# Mutating a nanobody against a thioredoxin family protein

Our target was a thioredoxin family protein from Chloroflexota.

Target sequence: MKIELLWFDGCPNHKAADKLLSQTLSELDISDPIQRIEVPDLATGEQTKFAGSPSIRIDDIDIDPTYEDTGDYTPRCRVYFTSDGFKGVPEKAWIVDSLGRASQEIAALNS

Starting nanobody, numbered sequentially along the chain: QVQLQESGGGLVQPGGSLRLSCAASGTIANIRFLGWYRQAPGKERELVASITNKGRSLYAESVEGRFTISRDNVKNTLYLQMNSLKPEDTAMYYCRDHVRGSWGQGTQVTVSS

Predicted complex (target, then binder):
Amino acid sequence: MKIELLWFDGCPNHKAADKLLSQTLSELDISDPIQRIEVPDLATGEQTKFAGSPSIRIDDIDIDPTYEDTGDYTPRCRVYFTSDGFKGVPEKAWIVDSLGRASQEIAALNS
Amino acid sequence: QVQLQESGGGLVQPGGSLRLSCAASGTIANIRFLGWYRQAPGKERELVASITNKGRSLYAESVEGRFTISRDNVKNTLYLQMNSLKPEDTAMYYCRDHVRGSWGQGTQVTVSS
């Protein structure tokens, strides 16, 4: 599966998101590598359809179930509406569900 | 599609224990990710624990050290052992097939003195 962490250096929350993502993958014994993609400018934001820092995608799908492409790709901080309130990092549950979704294709290929 | 049915909920005093079961209508051996969620009244549904088909597990911080998720691929059943229960564990508990996105019907756990 393809696992991406998109980040902007002006927003420090990508360090916490990286830790959360790495820890979740390790706990579940998932060895797929994290592609870490810096988005330093609008041109890169447009190329990646950047939704703010940090963003996590699994198989090109944002893990936030409420994600909508607003058309604003400016390098900026992202706010998440989690079960535990507003946060600057995604929720662990969204990572687990997105890994589950991506594994449906892997299970079909292996059968 | 695999159907899921929870059981084992009930009323228990703080500090008590319960074991939840989730019976599947088909084989679970190839379902890579199974899990338990809970929803307290007026709150969002939250992840409690997940387990892989290889037996690797993770837990929410609020339950780590107190709850244990397990699976029996012969009986096609997912379990949640809940120890040292607290009133804040009161919720409807659901099992989930993370791969297909399926939910069970839920079983109520109430922790009160």

Every structure here was predicted, and every effect on binding was inferred from scoring those models, with nothing measured.

## 1. Lys54, Val99 and Arg100

We began with p.Lys54Arg in CDR2, plus p.Val99Asp and p.Arg100Ser in CDR3. This variant was far inferior by the score and could not be placed reliably on the target. Of the original residues, only Val99 had made steady contact, resting against target Gly100 and Gln104. That made it a natural suspect, but the simultaneous changes left the cause open.

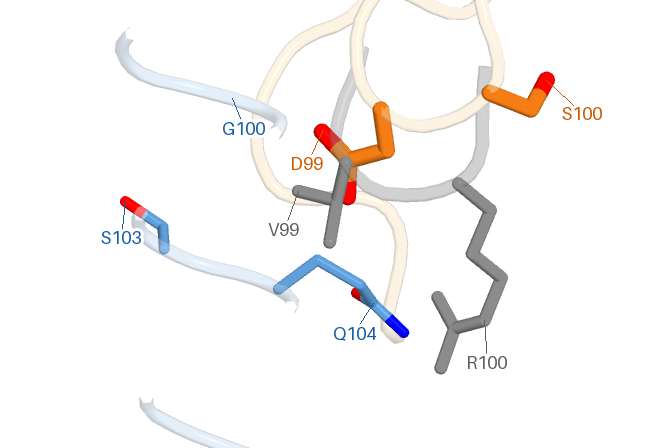
Mutations p.Val99Asp and p.Arg100Ser with target Gly100, Ser103 and Gln104; old side chains are gray, new ones orange and target residues blue. Each close-up shows one of several predicted models, with close polar atoms joined by dashes; only those that persist from model to model count as bonds in the text.

## 2. Val99

With p.Val99Tyr alone, predicted affinity was much lower, and no convincing complex emerged. Glycine has no side chain, so target Gly100 let the small valine lie close against the helix. An aromatic ring may have been too bulky for that approach.

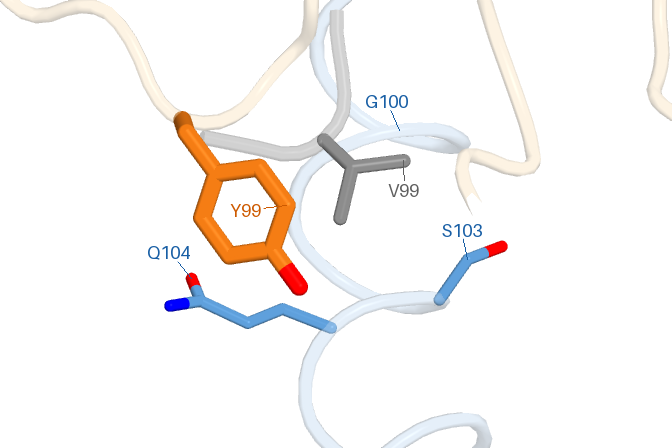
Mutation p.Val99Tyr, overlaid on the parent's pose, with target Gly100, Ser103 and Gln104.

## 3. Asn53

Next came p.Asn53Asp in CDR2, which was predicted to be neutral. Neither the amide nor the acid touched the target consistently. Binder Arg32 lost its hydrogen bond to target Ser103, at no evident overall cost. We stayed with the starting sequence.

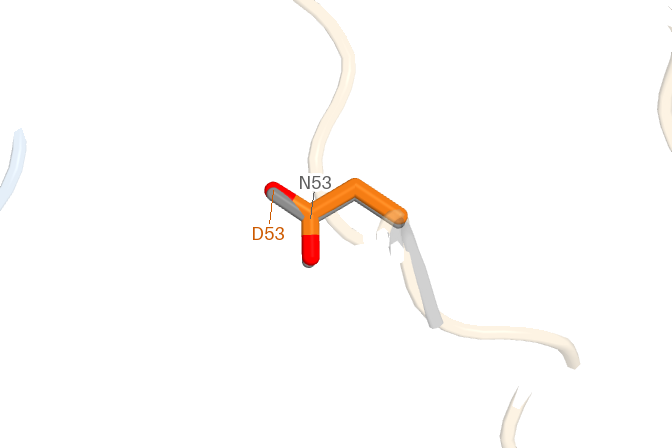
Mutation p.Asn53Asp, with no target residue near enough to draw.

## 4. Tyr59

Removing a hydroxyl from CDR2 with p.Tyr59Phe gave a variant that was superior by the score. Both rings only grazed target Lys92, and binder Phe33 stopped packing against target Ser103, so the contacts did not explain the gain. This became the parent sequence, our base for further mutations.

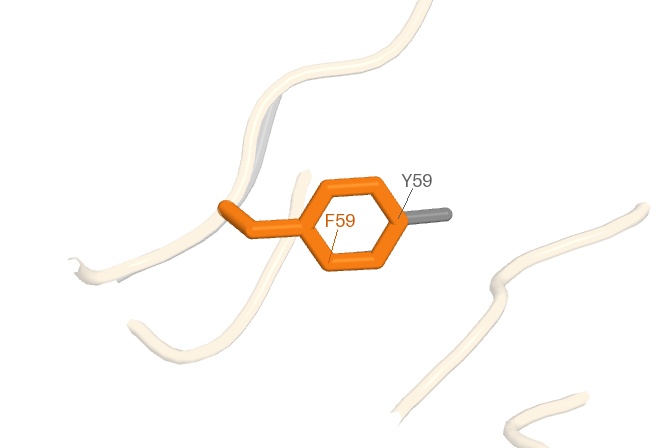
Mutation p.Tyr59Phe, with no target residue within drawing range.

## 5. Ser57

In the same loop, p.Ser57Thr was predicted to be strongly deleterious, leaving the binding pose uncertain. Serine had only brushed target Glu27, which hardly accounted for so large an effect. Threonine branches right next to the backbone, and perhaps its extra methyl disturbed the shape of CDR2.

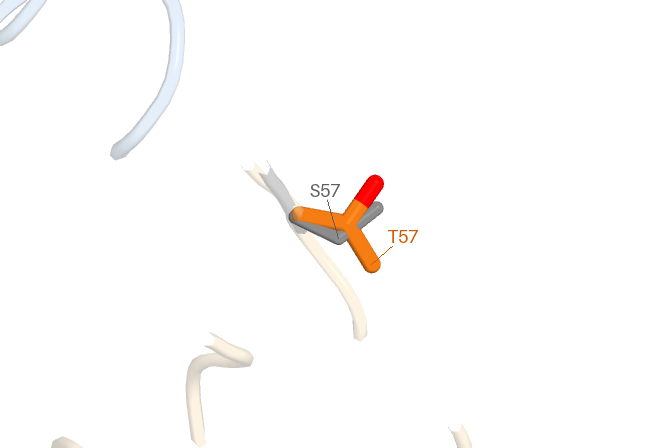
Mutation p.Ser57Thr, with no target residue close enough to appear.

## 6. Arg96

We moved to CDR3 with p.Arg96Trp, and predicted affinity was far lower. Binder Arg96 had formed a salt bridge with target Asp97, whereas the variant had no dependable pose. Tryptophan offers no positive charge and puts a rigid ring in place of a flexible chain. Either change could have mattered.

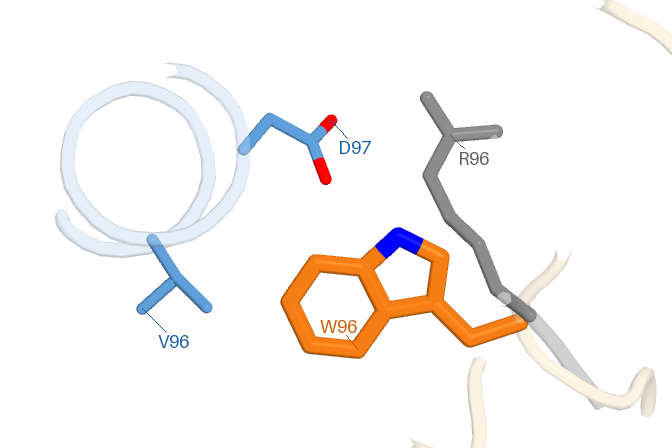
Mutation p.Arg96Trp, superimposed on the parent's pose, with target Val96 and Asp97.

## 7. Leu58

The CDR2 mutation p.Leu58Tyr was inferior by the score. In the parent sequence, leucine lay against target Glu27 and Leu28, but tyrosine leaned on target Lys92, Ala93 and Val96 instead.

The effects spread. Binder Phe33 gained packing on target Ser103, as did binder His98 on target Gly100. However, binder Leu47 and Thr52 lost target Ala93 and Leu28 respectively, and binder Arg32 lost its hydrogen bond to target Ser103. Binder Glu61 also came near target Asp84, another negative charge. The larger ring seemed to have shifted the nanobody into a poorer fit.

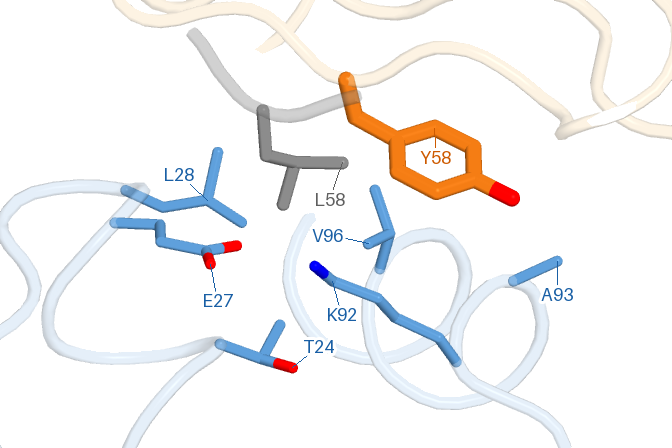
Mutation p.Leu58Tyr with target Thr24, Glu27, Leu28, Lys92, Ala93 and Val96.

## 8. Val99

What about p.Val99Asp by itself? Predicted affinity was much lower, and the model found no trustworthy pose. Valine had provided a nonpolar surface against target Gly100 and Gln104, and a carboxylate is costly to shield from water. That may have been the difficulty, at least in this parent sequence.

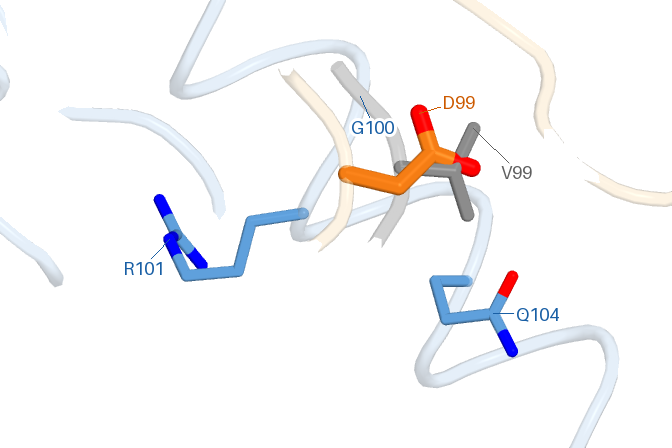
Mutation p.Val99Asp with target Gly100, Arg101 and Gln104.

## 9. Leu58

We then shortened a CDR2 side chain with p.Leu58Ala, which was predicted to be highly deleterious. No reliable complex was obtained, and a lone methyl probably could not replace leucine's packing on target Glu27 and Leu28. Taken with the tyrosine result, this suggested a preference for a medium-sized hydrophobic residue.

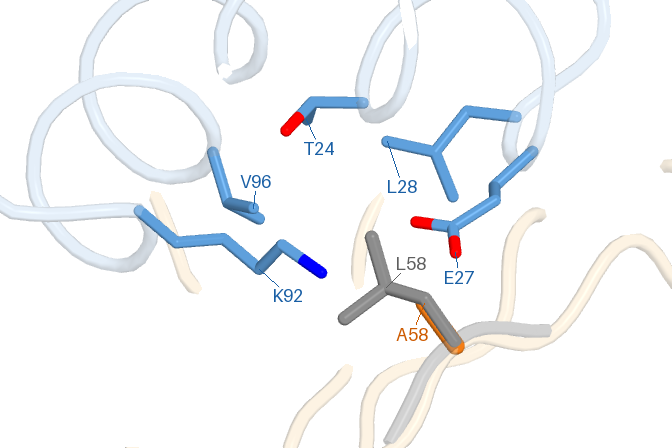
Mutation p.Leu58Ala, laid over the parent's pose, with target Thr24, Glu27, Leu28, Lys92 and Val96.

## 10. Arg56, Leu58 and Val99

This variant combined p.Arg56Lys and p.Leu58Ile in CDR2 with p.Val99Asp in CDR3. Its predicted affinity was higher, and it became the parent sequence.

Binder Lys56 kept arginine's packing on target Leu28 and Asp29, but lost the salt bridge to that aspartate and the hydrogen bond to the backbone of target Ser26. Binder Ile58 held target Glu27 and Leu28 and also reached Lys92. Binder Asp99 touched target Gly100 but no longer Gln104. Elsewhere, binder Phe33 traded target Leu28 for Val96, and framework Tyr37 lost its hydrogen bond to target Asp97.

Notice that the aspartate so costly on its own was accommodated here. The CDR2 changes may have seated the nanobody differently, but no single mutation could be given the credit.

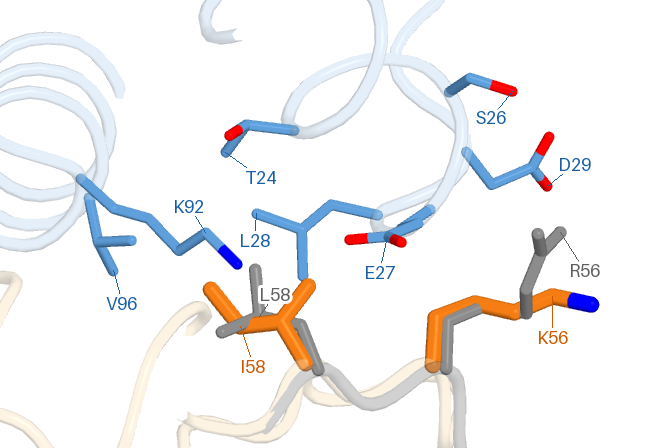
Mutations p.Leu58Ile and p.Arg56Lys with target Thr24, Ser26, Glu27, Leu28, Asp29, Lys92 and Val96.

## 11. Asn53

We returned to p.Asn53Asp, and in this background it was predicted to be beneficial. Again, neither residue had a lasting contact with the target, so the contacts offered no explanation. An indirect effect on loop shape or overall charge was possible. The aspartate joined the parent sequence.

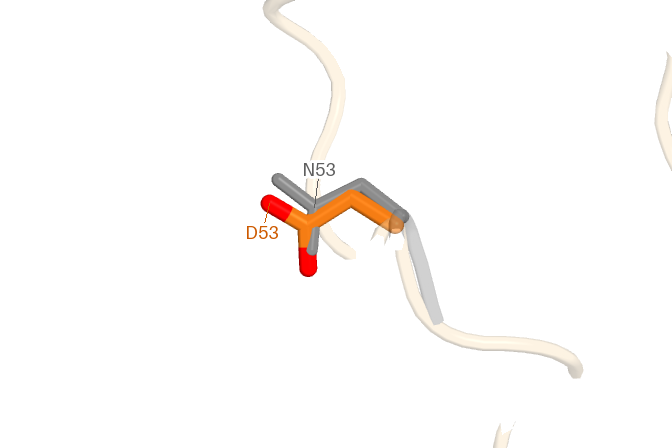
Mutation p.Asn53Asp, with no target residue near enough to show.

## 12. Thr52

Next door, p.Thr52Ser was superior by the score and was also carried forward. Threonine had packed against target Leu28, while serine made no stable contact. Binder Phe33 regained target Leu28 and let go of Ile30, and binder Asp99 picked up target Gln104. Removing the methyl may have given the phenylalanine room to settle against the leucine.

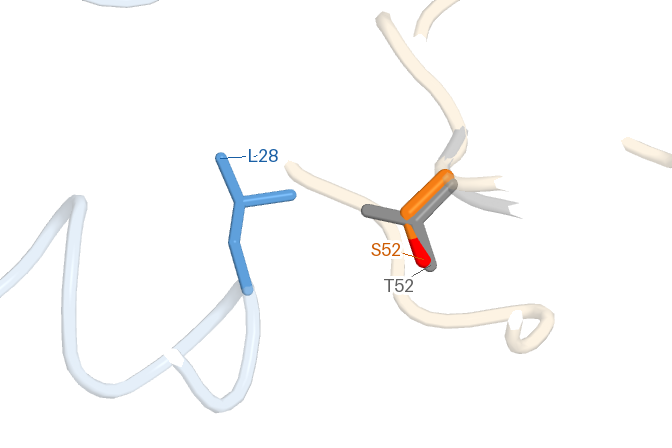
Mutation p.Thr52Ser with target Leu28.

## 13. Phe33

Enlarging that CDR1 ring with p.Phe33Trp made predicted affinity far lower, with no credible pose. Phenylalanine had occupied a hydrophobic patch formed by target Leu28, Val96, Leu99 and Gly100. Tryptophan is also largely nonpolar, so its size and shape were the likelier obstacles.

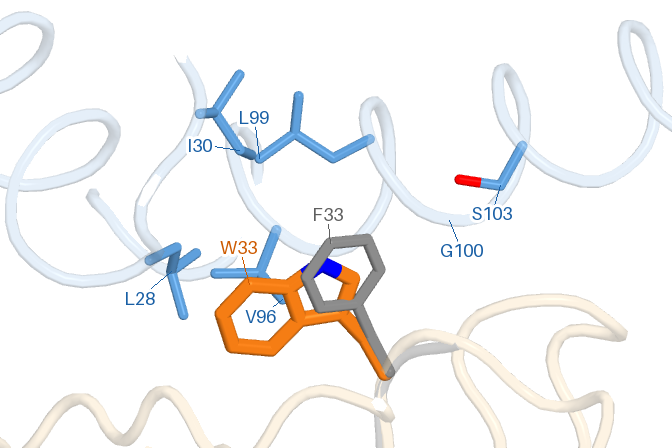
Mutation p.Phe33Trp, placed on the parent's pose, with target Leu28, Ile30, Val96, Leu99, Gly100 and Ser103.

## 14. Arg100

In CDR3, p.Arg100Lys left predicted affinity essentially unchanged. Arginine had made only glancing contact with target Gln104, whereas lysine formed a hydrogen bond to it. Such a bond can be worth little when water would otherwise satisfy both partners. The parent sequence kept its arginine.

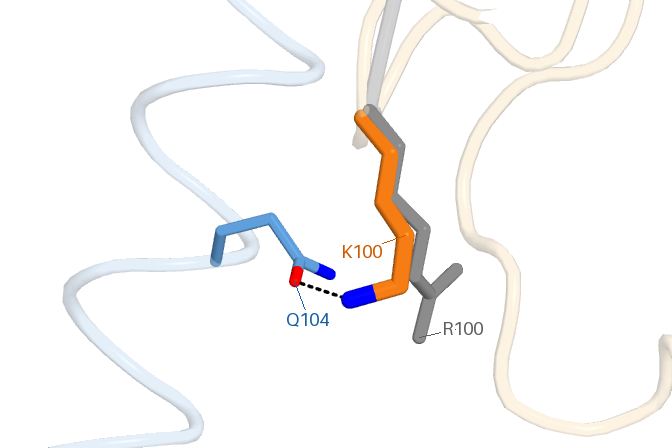
Mutation p.Arg100Lys with target Gln104.

## 15. Ile58, Arg96 and Arg100

We tried p.Ile58Arg and p.Arg96Tyr together with p.Arg100Lys, and the variant was far inferior by the score. Its placement on the target was unresolved. Since the lysine had been neutral alone, suspicion fell on the other mutations. One put a long, charged chain where isoleucine had packed against target Glu27, Leu28 and Lys92, and the other removed the salt bridge to target Asp97. Their effects could not be separated.

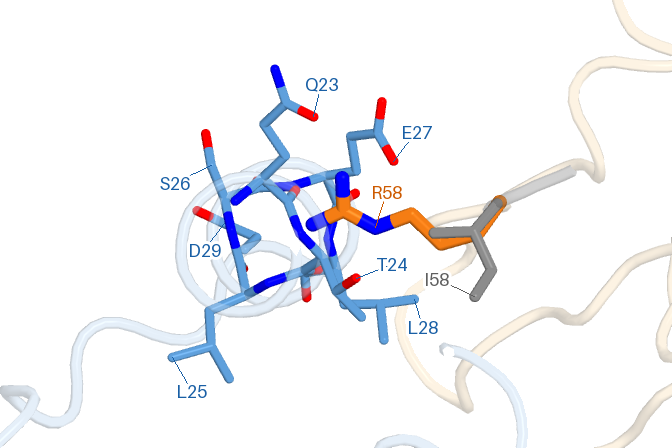
Mutation p.Ile58Arg, overlaid on the parent's pose, with target residues Gln23 through Asp29.

## 16. Arg32

In CDR1, p.Arg32Lys was predicted to be neutral. Lysine preserved the packing against target Ser103 but not arginine's hydrogen bond to it. As with variant 3, that bond appeared dispensable. We left the parent sequence as it was.

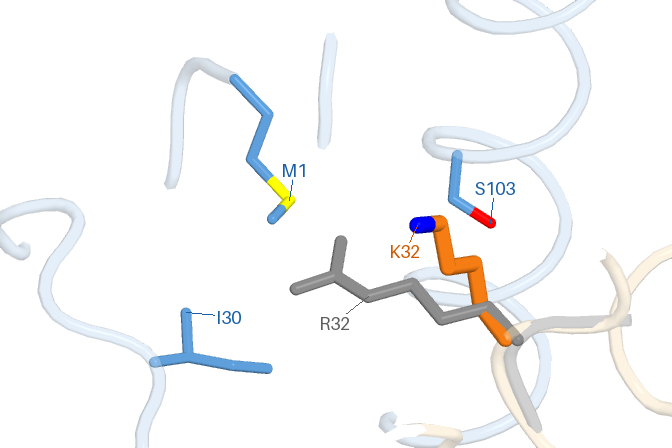
Mutation p.Arg32Lys with target Met1, Ile30 and Ser103.

## What the predictions favored

The best design was variant 12, carrying p.Thr52Ser, p.Asn53Asp, p.Arg56Lys, p.Leu58Ile, p.Tyr59Phe and p.Val99Asp. It was far superior to the starting nanobody by the score, and its interface was modelled with confidence.

Final sequence: QVQLQESGGGLVQPGGSLRLSCAASGTIANIRFLGWYRQAPGKERELVASISDKGKSIFAESVEGRFTISRDNVKNTLYLQMNSLKPEDTAMYYCRDHDRGSWGQGTQVTVSS

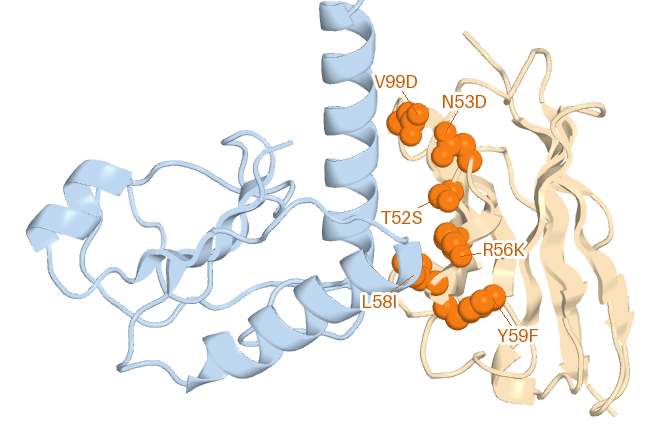
The whole final complex, with the target in pale blue, the binder in pale orange and side chains that differ from the start as orange spheres.

So what did this target want? The predictions favored closely fitted hydrophobic side chains on its helices. Binder Phe33 covered target Leu28, Val96, Leu99 and Gly100, while a medium-sized aliphatic residue at binder position 58 met target Glu27, Leu28 and Lys92. Beside these, the models preferred a small serine at binder position 52 and phenylalanine at 59, whose backbone hydrogen-bonded to target Lys92 in the final complex.

The main polar anchor appeared to be target Asp97, which took a salt bridge from binder Arg96 and a hydrogen bond from binder His98, though the histidine was never varied. Framework Tyr37 and Leu47 added packing around target Ala93, and binder Lys56 lay against target Leu28 and Asp29. At binder positions 32 and 100, arginine and lysine served about equally. Binder Glu64 remained near target Glu27, a possible repulsion that went untested.

The predictions argued against larger rings at binder position 33, aromatics at 58, 96 or 99, alanine at 58 and threonine at 57. Aspartate at 53 was favored only in the later background, and aspartate at 99 was accommodated only alongside Lys56 and Ile58. Above all, the models favored preserving the hydrophobic fit and the charge pair with target Asp97, and judging each mutation in the sequence that would carry it.